An antibody against this site on the mouse UPF0728 protein C10orf53 homolog has to cover a surface crowded with aspartates and glutamates. Carboxylates are costly to remove from water unless they receive hydrogen bonds or a countercharge, yet here they lie among tryptophan, leucine and proline side chains that offer nonpolar packing.

Target sequence: MPAQAVVTLRYGPYSAVGLSVEHRTYRLQGLQAVLAKDGHQIILEQIEDWNLVELVVNEETVFQCDIQELEFGGDGKLDPLCEEARIAVLNAF

Starting antibody Fv: VH: QVQLVQSGAEVKKPGASVKVSCKASGYNFATKMINWVRQAPGQGLEWMGWIAPRRGGADYAQKVQGRVTMTADTSTSTAYMDLRSLRSDDTAVYYCARKVFLDRSRILDVWGQGTTVTVSS VL: DIVMTQTPLSLSVTPGQPASISCKSSQSLKISGRDRHFYWYLQKPGQPPQLLIYEASKRFSGVPDRFSGSGSGTDFTLKISRVEAEDVGIYYCMQSLHGLRTFGQGTKVEIK

In silico complex, binder last:
């Protein structure tokens, strides 16, 4: 098995109909699923940076994307962005 | 190397529509947003909106809301900008640009060559 | 919308001399103490825009060190320490706070 990590998933608010600002996690489900399948522990942390999603391993940012680029829901298997994130965490060791 | 290559120049009459294409290569197209920016003759840059290629979600500048549709085809790595009900003040060079995060900043790091759209009677 | 106001709109510079361009935003671009959503772009004649500076002061890859950005909040400055012929073009500031983007009017830099 690859090394297991503690991954801090930082996520910012995003607009959901003009001026609405939400820290909803539904778009993060696929990302969490692929990391959990590799055996990583995931800690969620809200941040102020709009649309930003970043993964932090050993106090280093290893991956960043826009939450709007992630698939809505699901297990992340068919989301190439979730696969990029998974590999970035693995390369952090 | 990352490239965005746009479709050729278009001449249109008022009231028509135009669809500009932006073909990406050298990266995973499905994972990065494409932004559209236009520039009228002798004028500055005006942001029009973005498209998230995998999901098809988009958001548009208020000025063009209701007249523009941005789409993407991940099987051909091509983004599209469709502008309807054209007016003479839509005459511009239209650019596509890739958005990435760098140090938490959302930069437009690679731009297409531009597509001239002329709207005249 | 966040309005970005550039001054001057045109600048004619003797080669080898410095140039300075100001940009003011209608509201603060600072989040958590950082100006991550302020940028400078250059559009050389006949070319698409290219990124020069991000996060107000960080040079993008390949940008010569004669370009420097400074400022914070609502007031930002781009300086070119010694203008060269290849620096001719239109300089734009841009903001991306809240995911929407607006550009300044542009500053045309020419060589005398």
């Amino acid at each position: 098995m690859p090394a297991q990590a503690v991954v801090t998933l930082r996520y910012g608010p995003y607009s959901a109909v003009g001026l609405s600002v939400e820290h909803r996690t539904y778009r993060l489900q696929g990302l969490q699923a692929v990391l959990a399948k590799d055996g990583h522990q995931i800690i969620l942390e809200q941040i102020e940076d709009w649309n930003l999603v970043e993964l932090v391993v050993n106090e280093e940012t290893v991956f960043q994307c826009d939450i709007q680029e992630l698939e809505f829901g699901g297990d992340g298997k068919l989301d190439p962005l979730c696969e990029e994130a998974r590999i970035a965490v693995l390369n952090a060791f | 190397q990352v490239q965005l290559v746009q479709s050729g120049a278009e001449v249109k009459k008022p009231g028509a529509s135009v669809k500009v294409s932006c073909k990406a290569s050298g990266y995973n197209f499905a994972t990065k947003m494409i932004n559209w920016v236009r520039q009228a003759p002798g004028q500055g840059l005006e942001w029009m909106g973005w498209i998230a290629p995998r999901r098809g979600g988009a958001d548009y500048a208020q000025k063009v809301q209701g007249r523009v549709t941005m789409t993407a085809d991940t099987s051909t790595s091509t983004a599209y900008m469709d502008l309807r009900s054209l007016r003479s003040d839509d005459t511009a060079v239209y650019y596509c640009a890739r958005k990435v995060f760098l140090d938490r900043s959302r930069i437009l790091d690679v731009w297409g060559q531009g597509t001239t759209v002329t709207v005249s009677s | 919308d966040i309005v970005m106001t550039q001054t001057p709109l045109s600048l004619s510079v003797t080669p080898g001399q410095p140039a300075s361009i100001s940009c003011k935003s209608s509201q603060s671009l600072k989040i958590s103490g950082r100006d991550r959503h302020f940028y400078w772009y250059l559009q050389k004649p006949g070319q698409p825009p290219q990124l020069l500076i991000y996060e107000a002061s960080k040079r993008f890859s390949g940008v010569p060190d004669r370009f420097s950005g400074s400022g914070s909040g609502t007031d930002f400055t781009l300086k070119i320490s010694r203008v060269e012929a290849e620096d001719v073009g239109i300089y734009y500031c841009m903001q991306s706070l809240h995911g929407l983007r607006t550009f300044g009017q542009g500053t045309k830099v020419e060589i005398k």

Residues were numbered sequentially along each chain. Every structure and every effect on binding was computed by modelling the interface, and none was measured.

## Mutant 1

Heavy-chain A30L and R54Y were combined with light-chain K30L. Arg54, in CDR-H2, had formed a salt bridge with target Glu71, lain against Pro80 and hydrogen-bonded to the Leu78 backbone. Ala30 had grazed target Pro80, and Lys30 had no lasting contact. Together, the edits made predicted binding far worse than for the parent sequence. No reliable pose emerged, and no single edit could be blamed.

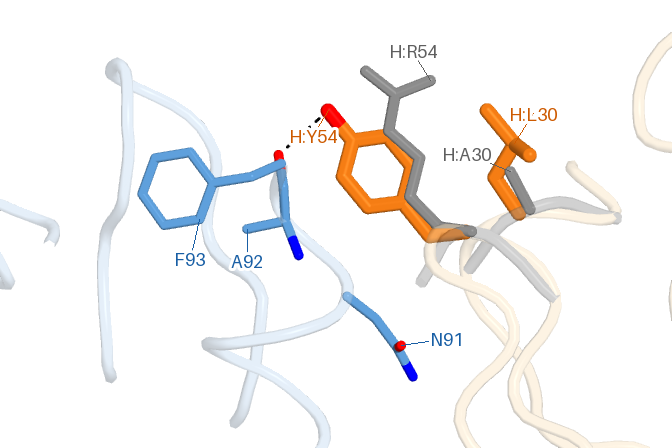
Heavy-chain R54Y and A30L are shown with the old binder overlaid on the new pose, old side chains in gray, new ones in orange, and target Asn91, Ala92 and Phe93 in blue. Dashes in these pictures mark polar contacts in a single prediction; only those that persist from model to model count as bonds in the text.

## Mutant 2

Heavy-chain R54Y and R106Q accompanied light-chain F38L. Arg54 had paired with target Glu71, Arg106 in CDR-H3 had hydrogen-bonded to the target Trp50 backbone, and Phe38 had no stable contact. This variant seemed, in prediction, to bind far less strongly than the parent sequence. It could not be placed confidently, leaving the cause unresolved.

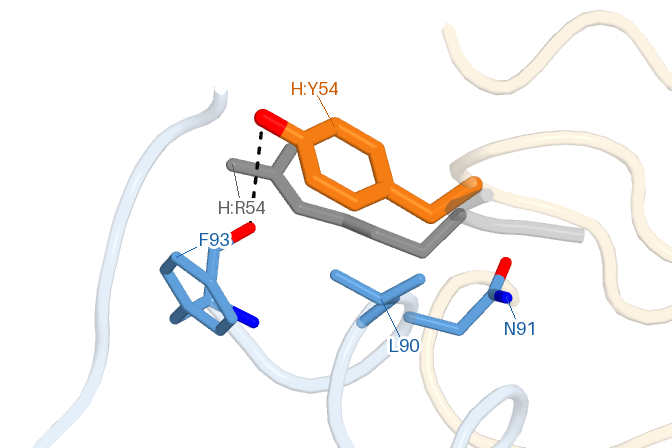
Heavy-chain R54Y is shown near target Leu90, Asn91 and Phe93, with the old binder overlaid.

## Mutant 3

The heavy chain received N28Y, R54I and R104F. Asn28 had brushed target Pro80 and Glu84, while Arg54 had formed a salt bridge with target Glu71, and Arg104 with Asp49 and Glu54. For this variant, modelled binding deteriorated. The pose changed, with Ile54 reaching target Met1 and Asn91, Phe104 lying against target Asn51, Leu52, Cys65 and Asp66, and Tyr28 disengaged. Removing two countercharges may have undermined the original orientation.

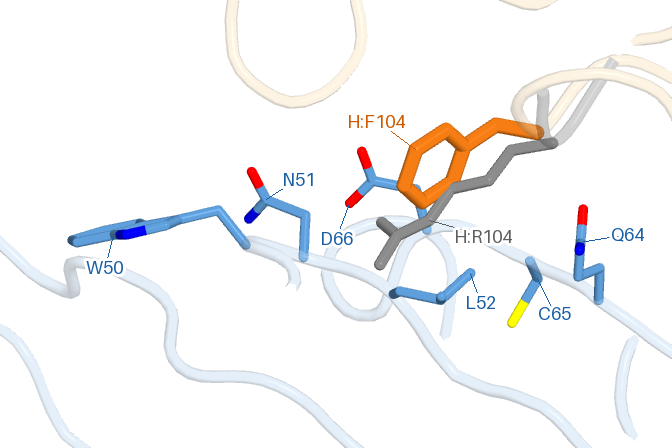
Heavy-chain R104F is shown near target Asn51, Leu52, Cys65 and Asp66, with the old binder overlaid.

## Mutant 4

Light-chain H98R replaced a CDR-L3 histidine that had rested against target Trp50. The edit made essentially no difference to predicted binding and was not kept. Arg98 met the same indole ring, suggesting that either flat, polar group could serve there.

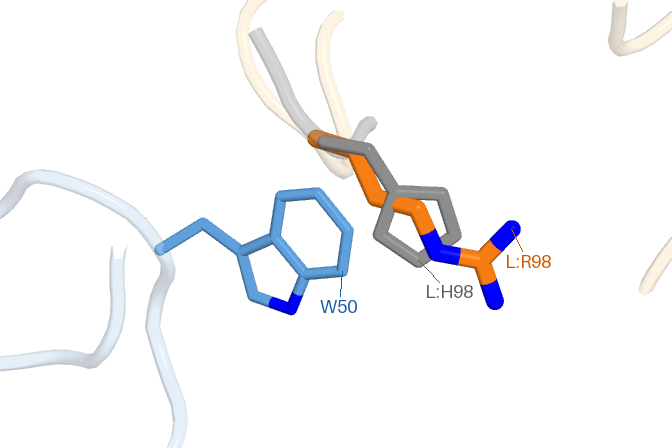
Light-chain H98R is shown beside target Trp50.

## Mutant 5

The heavy-chain edits were A30W, F101I and R104N. Ala30 had skimmed target Pro80, Phe101 had covered target Leu52, Gln64, Cys65 and Asp66, and Arg104 had paired with target Asp49 and Glu54. The variant appeared in the model to bind far less strongly than the parent sequence. No dependable pose was found. Losing both aromatic packing and charge from CDR-H3 was a plausible cause, although the added tryptophan could have contributed.

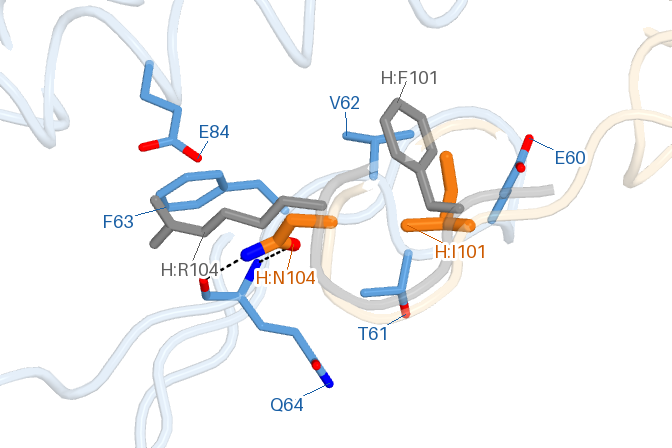
Heavy-chain R104N and F101I are shown near target Glu60 through Gln64 and Glu84, with the old binder overlaid.

## Mutant 6

Heavy-chain R55H altered a CDR-H2 arginine that had hydrogen-bonded to the side chain and backbone of target Gln68, close to the like charge of target Arg27. For this variant, computed binding weakened. In a different pose, His55 met target Leu90 and Asn91. Arginine's reach and hydrogen bonding apparently outweighed any repulsion.

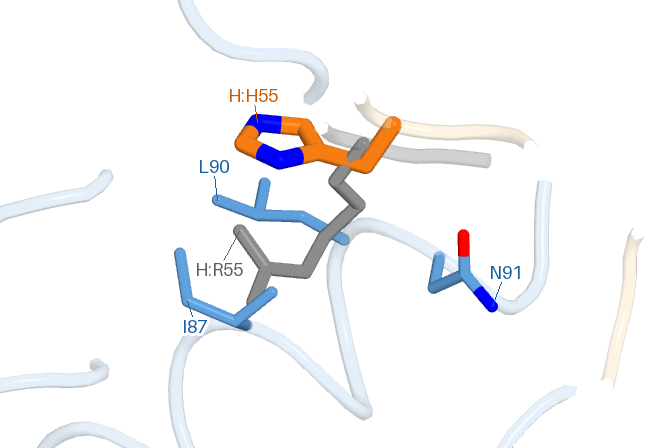
Heavy-chain R55H is shown near target Ile87, Leu90 and Asn91, with the old binder overlaid.

## Mutant 7

Heavy-chain R55N and R104T were joined by light-chain R36H. Arg55 had bonded to target Gln68, Arg104 had paired with target Asp49 and Glu54, and Arg36 had shared that aspartate. These edits made predicted binding far worse. The pose was uncertain, perhaps because target Asp49 had lost both arginine partners while CDR-H2 was also disturbed.

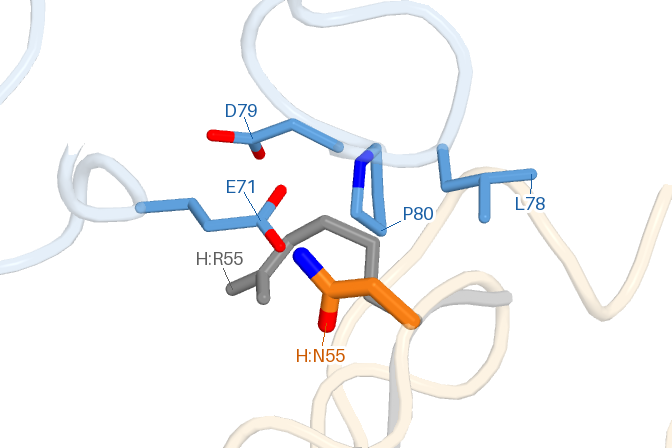
Heavy-chain R55N is shown near target Glu71, Leu78, Asp79 and Pro80, with the old binder overlaid.

## Mutant 8

Light-chain I31R changed a CDR-L1 isoleucine that had leaned against target Glu48. It seemed from the prediction that this variant bound far less strongly than the parent sequence. No trustworthy pose was available to explain why. A neighbouring carboxylate was evidently not enough to make arginine a substitute for compact nonpolar packing.

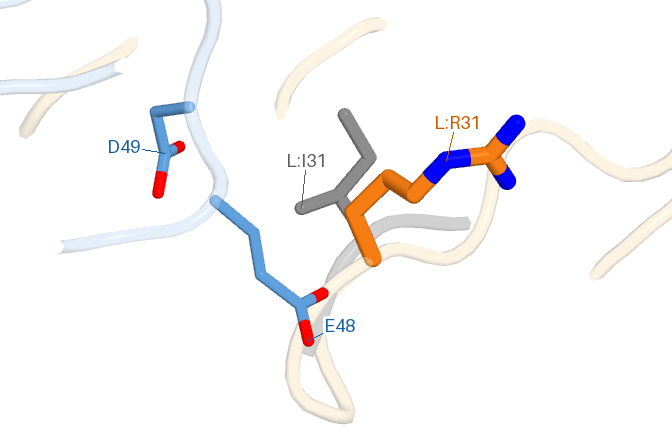
Light-chain I31R is shown beside target Glu48 and Asp49.

## Mutant 9

Heavy-chain T31L and R55I were combined with light-chain R36Q. Thr31 had contacted target Pro80 and Leu81 and hydrogen-bonded to Glu84, while Arg55 and Arg36 had engaged target Gln68 and Asp49, respectively. For this variant, predicted binding deteriorated sharply. The antibody had no well-defined placement, possibly because polar interactions were removed from three loops at once.

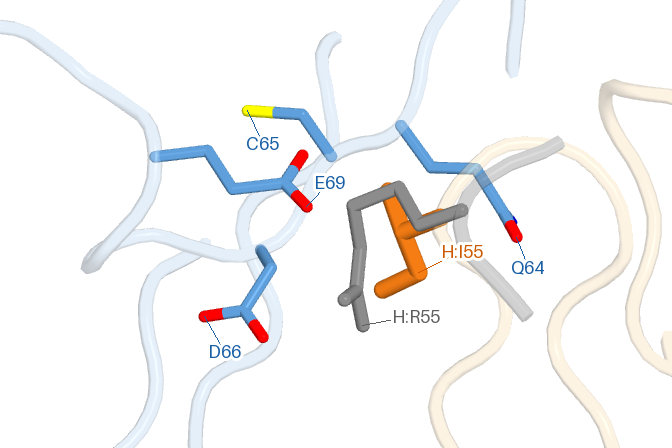
Heavy-chain R55I is shown near target Gln64, Cys65, Asp66 and Glu69, with the old binder overlaid.

## Mutant 10

Heavy-chain A52S and L102I changed two marginal contacts, Ala52 with target Gln68 and Glu69, and Leu102 with target Gln64. The pair made modelled binding worse. Ser52 gained a hydrogen bond to target Glu69, and Ile102 remained peripheral. However, heavy-chain Met33 and Arg55 lost hydrogen bonds to target Glu69 and Gln68, respectively, so the new bond may have displaced more useful ones.

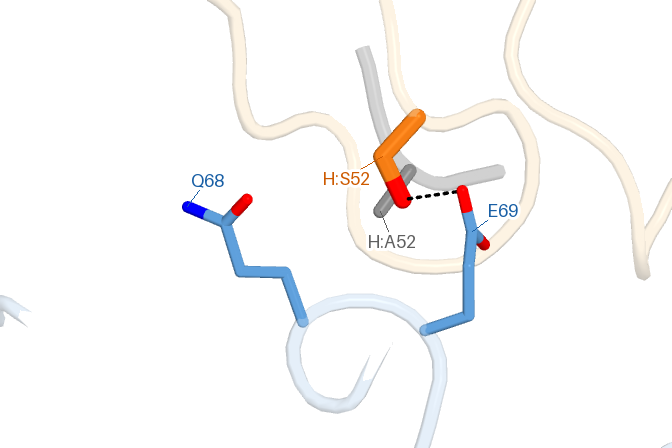
Heavy-chain A52S is shown beside target Gln68 and Glu69.

## Mutant 11

Heavy-chain N28I was paired with light-chain H98I. Asn28 had lightly touched target Pro80 and Glu84, and His98 had lain against target Trp50. The variant appeared, as computed, to bind far less strongly than the parent sequence. Its pose was unreliable. Branched isoleucine may have suited the indole less well than histidine or arginine, but neither edit was tested alone.

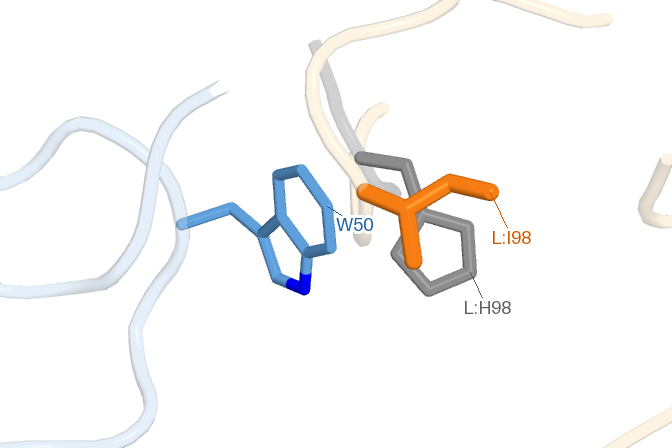
Light-chain H98I is shown beside target Trp50.

## Mutant 12

Heavy-chain R106Q was combined with light-chain H98R. Both old residues had engaged target Trp50, Arg106 by bonding to its backbone and His98 by packing. For this variant, predicted binding improved, and it became the parent sequence. Both contacts persisted, and heavy-chain Asn28 gained a hydrogen bond to target Glu84. Because H98R alone had been neutral, glutamine was the likelier contributor, although the contacts did not reveal why.

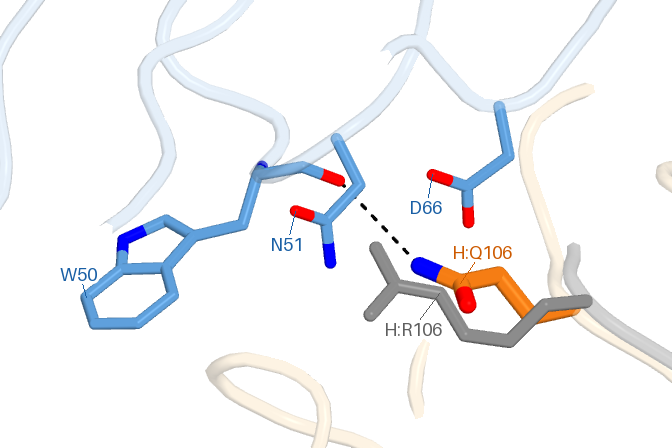
Heavy-chain R106Q is shown with target Trp50, Asn51 and Asp66.

## Mutant 13

Heavy-chain R54Y accompanied light-chain K30L and R101Y. Arg54 had engaged target Glu71, Leu78 and Pro80, whereas neither light-chain residue had a persistent contact. The edits made predicted binding better, and all three entered the parent sequence. Tyr54 gave up the salt bridge but kept the bond to the target Leu78 backbone and spread across Glu71, Asp79 and Pro80, as suits a ring bearing a hydroxyl. The light-chain replacements made no stable contact, though indirect effects were possible. Given mutants 1 and 2, any benefit of tyrosine probably depended on the surrounding sequence.

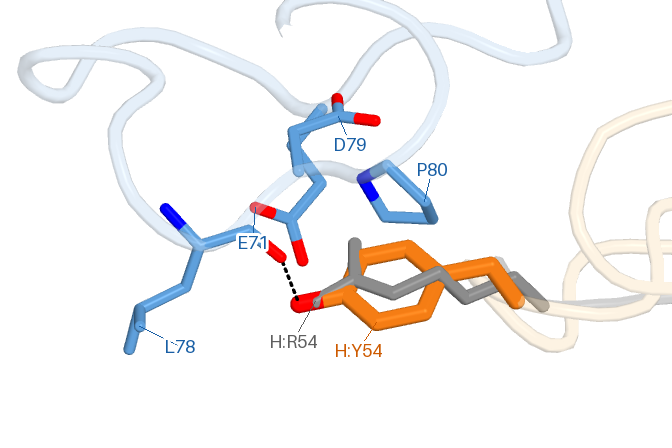
Heavy-chain R54Y is shown with target Glu71, Leu78, Asp79 and Pro80.

## Mutant 14

Heavy-chain A30I was combined with light-chain R98W and G99H. Ala30 and Gly99 had grazed target Pro80 and Asn51, respectively, and Arg98 had rested on target Trp50. This variant seemed in the model to bind far less strongly than the parent sequence. Ile30 and Trp98 packed against target Pro80 and Trp50, and His99 made only glancing contact, but heavy-chain Gln106 lost its hydrogen bond. Added bulk or the loss of glycine's flexibility may have strained the loops.

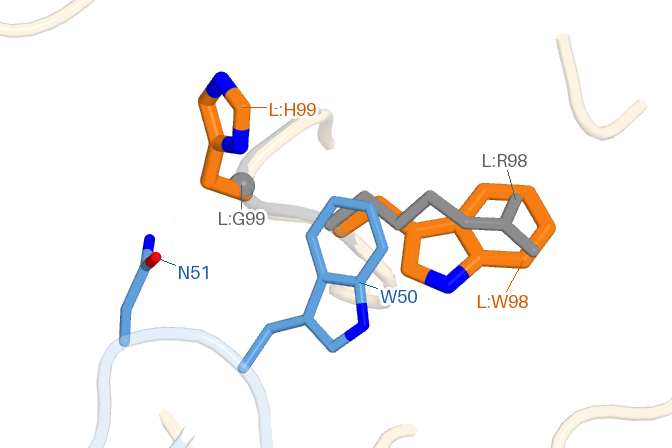
Light-chain R98W and G99H are shown beside target Trp50 and Asn51.

## Mutant 15

Heavy-chain M33L and Y54R were joined by light-chain I31R. Met33 had contacted target Asp66, Gln68 and Glu69, Tyr54 the patch around target Pro80, and Ile31 target Glu48 and Asp49. For this variant, computed binding declined. Arg54 formed salt bridges with target Glu71 and Asp79, but Leu33 lost target Gln68 and Arg31 scarcely reached target Glu48. Heavy-chain Thr31 also released target Pro80 and Glu84. The new charge pairs apparently did not offset these losses.

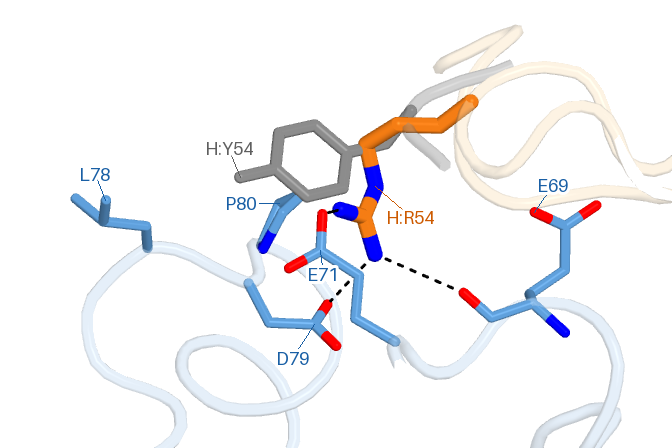
Heavy-chain Y54R is shown with target Glu69, Glu71, Leu78, Asp79 and Pro80.

## Mutant 16

Light-chain R36N replaced the CDR-L1 arginine that had formed a salt bridge with target Asp49. The edit left predicted binding about the same and was not retained. Asn36 had no lasting contact, but light-chain His37 gained a hydrogen bond to that aspartate, which may have compensated.

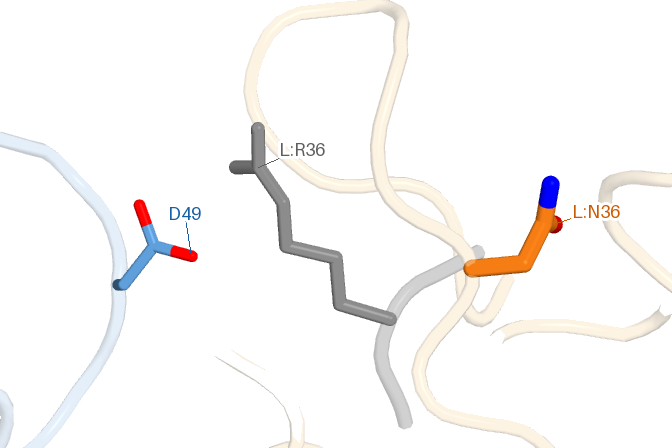
Light-chain R36N is shown near target Asp49.

## Mutant 17

Heavy-chain Q106R restored arginine where glutamine had bonded to the target Trp50 backbone. The variant appeared, in prediction, to bind less strongly than the parent sequence. The pose changed, and Arg106 paired with target Glu84. This isolated reversion supported glutamine at the position, perhaps because a positive charge there encouraged competing orientations on the acidic surface.

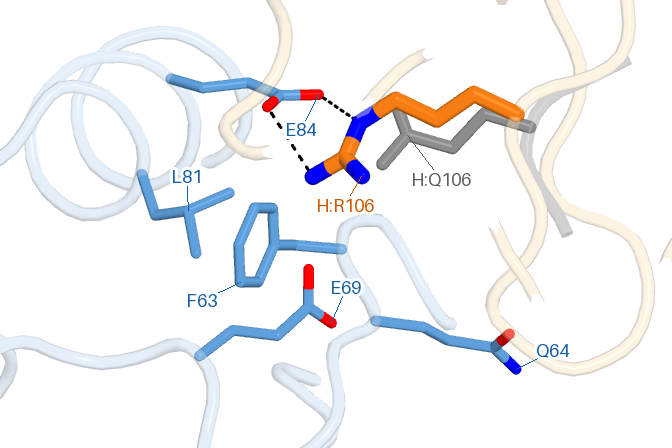
Heavy-chain Q106R is shown near target Glu69, Leu81 and Glu84, with the old binder overlaid.

## Mutant 18

Light-chain R98H returned histidine to the position where arginine had lain against target Trp50. For this variant, predicted binding improved slightly, and the edit was kept. His98 met the same ring, so the contacts did not explain the small gain.

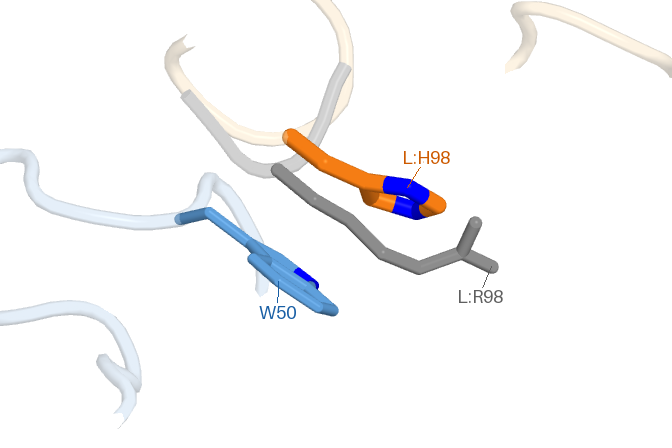
Light-chain R98H is shown beside target Trp50.

## The resulting interface

Mutant 18 was the best design overall, with predicted binding far better than at the start and a confidently modelled interface. It carried heavy-chain R54Y and R106Q and light-chain K30L and R101Y.

Final sequence: VH: QVQLVQSGAEVKKPGASVKVSCKASGYNFATKMINWVRQAPGQGLEWMGWIAPYRGGADYAQKVQGRVTMTADTSTSTAYMDLRSLRSDDTAVYYCARKVFLDRSQILDVWGQGTTVTVSS VL: DIVMTQTPLSLSVTPGQPASISCKSSQSLLISGRDRHFYWYLQKPGQPPQLLIYEASKRFSGVPDRFSGSGSGTDFTLKISRVEAEDVGIYYCMQSLHGLYTFGQGTKVEIK

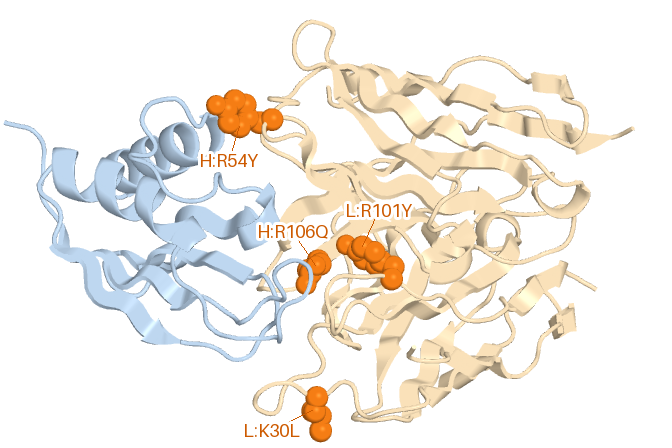
The whole final complex is shown with the target in pale blue, the binder in pale orange and side chains that differ from the start as orange spheres.

The predictions favored positive charge at particular places, with heavy-chain Lys32 facing target Glu84, Lys99 facing Asp66, and Arg104 facing Asp49 and Glu54. Heavy-chain Arg55, bonded to the target Gln68 backbone, was preferred to histidine, whereas the light-chain Arg36 salt bridge was replaceable. At heavy-chain position 106, neutral glutamine was preferred to arginine, although its hydrogen bond was not a steady feature of the final model.

Between these charges, the favored designs supplied close packing. Heavy-chain Phe101 covered the target strands around Leu52 and Cys65, Met33 spanned target Asp66, Gln68 and Glu69, and Thr31 offered a small hydroxyl-bearing side chain to target Glu84. Heavy-chain Tyr54 covered target Pro80, although its contribution was never isolated. The light chain was best served by nonpolar Ile31 against target Glu48 and by histidine, or nearly equally arginine, at position 98 against target Trp50.

The predictions disfavored arginine at light-chain position 31, combinations that stripped several polar contacts, and combinations that enlarged heavy-chain Ala30, heavy-chain Ala52 or light-chain Gly99. Even on this acidic target, a new salt bridge or hydrogen bond did not improve predicted binding when it came at the cost of the surrounding fit.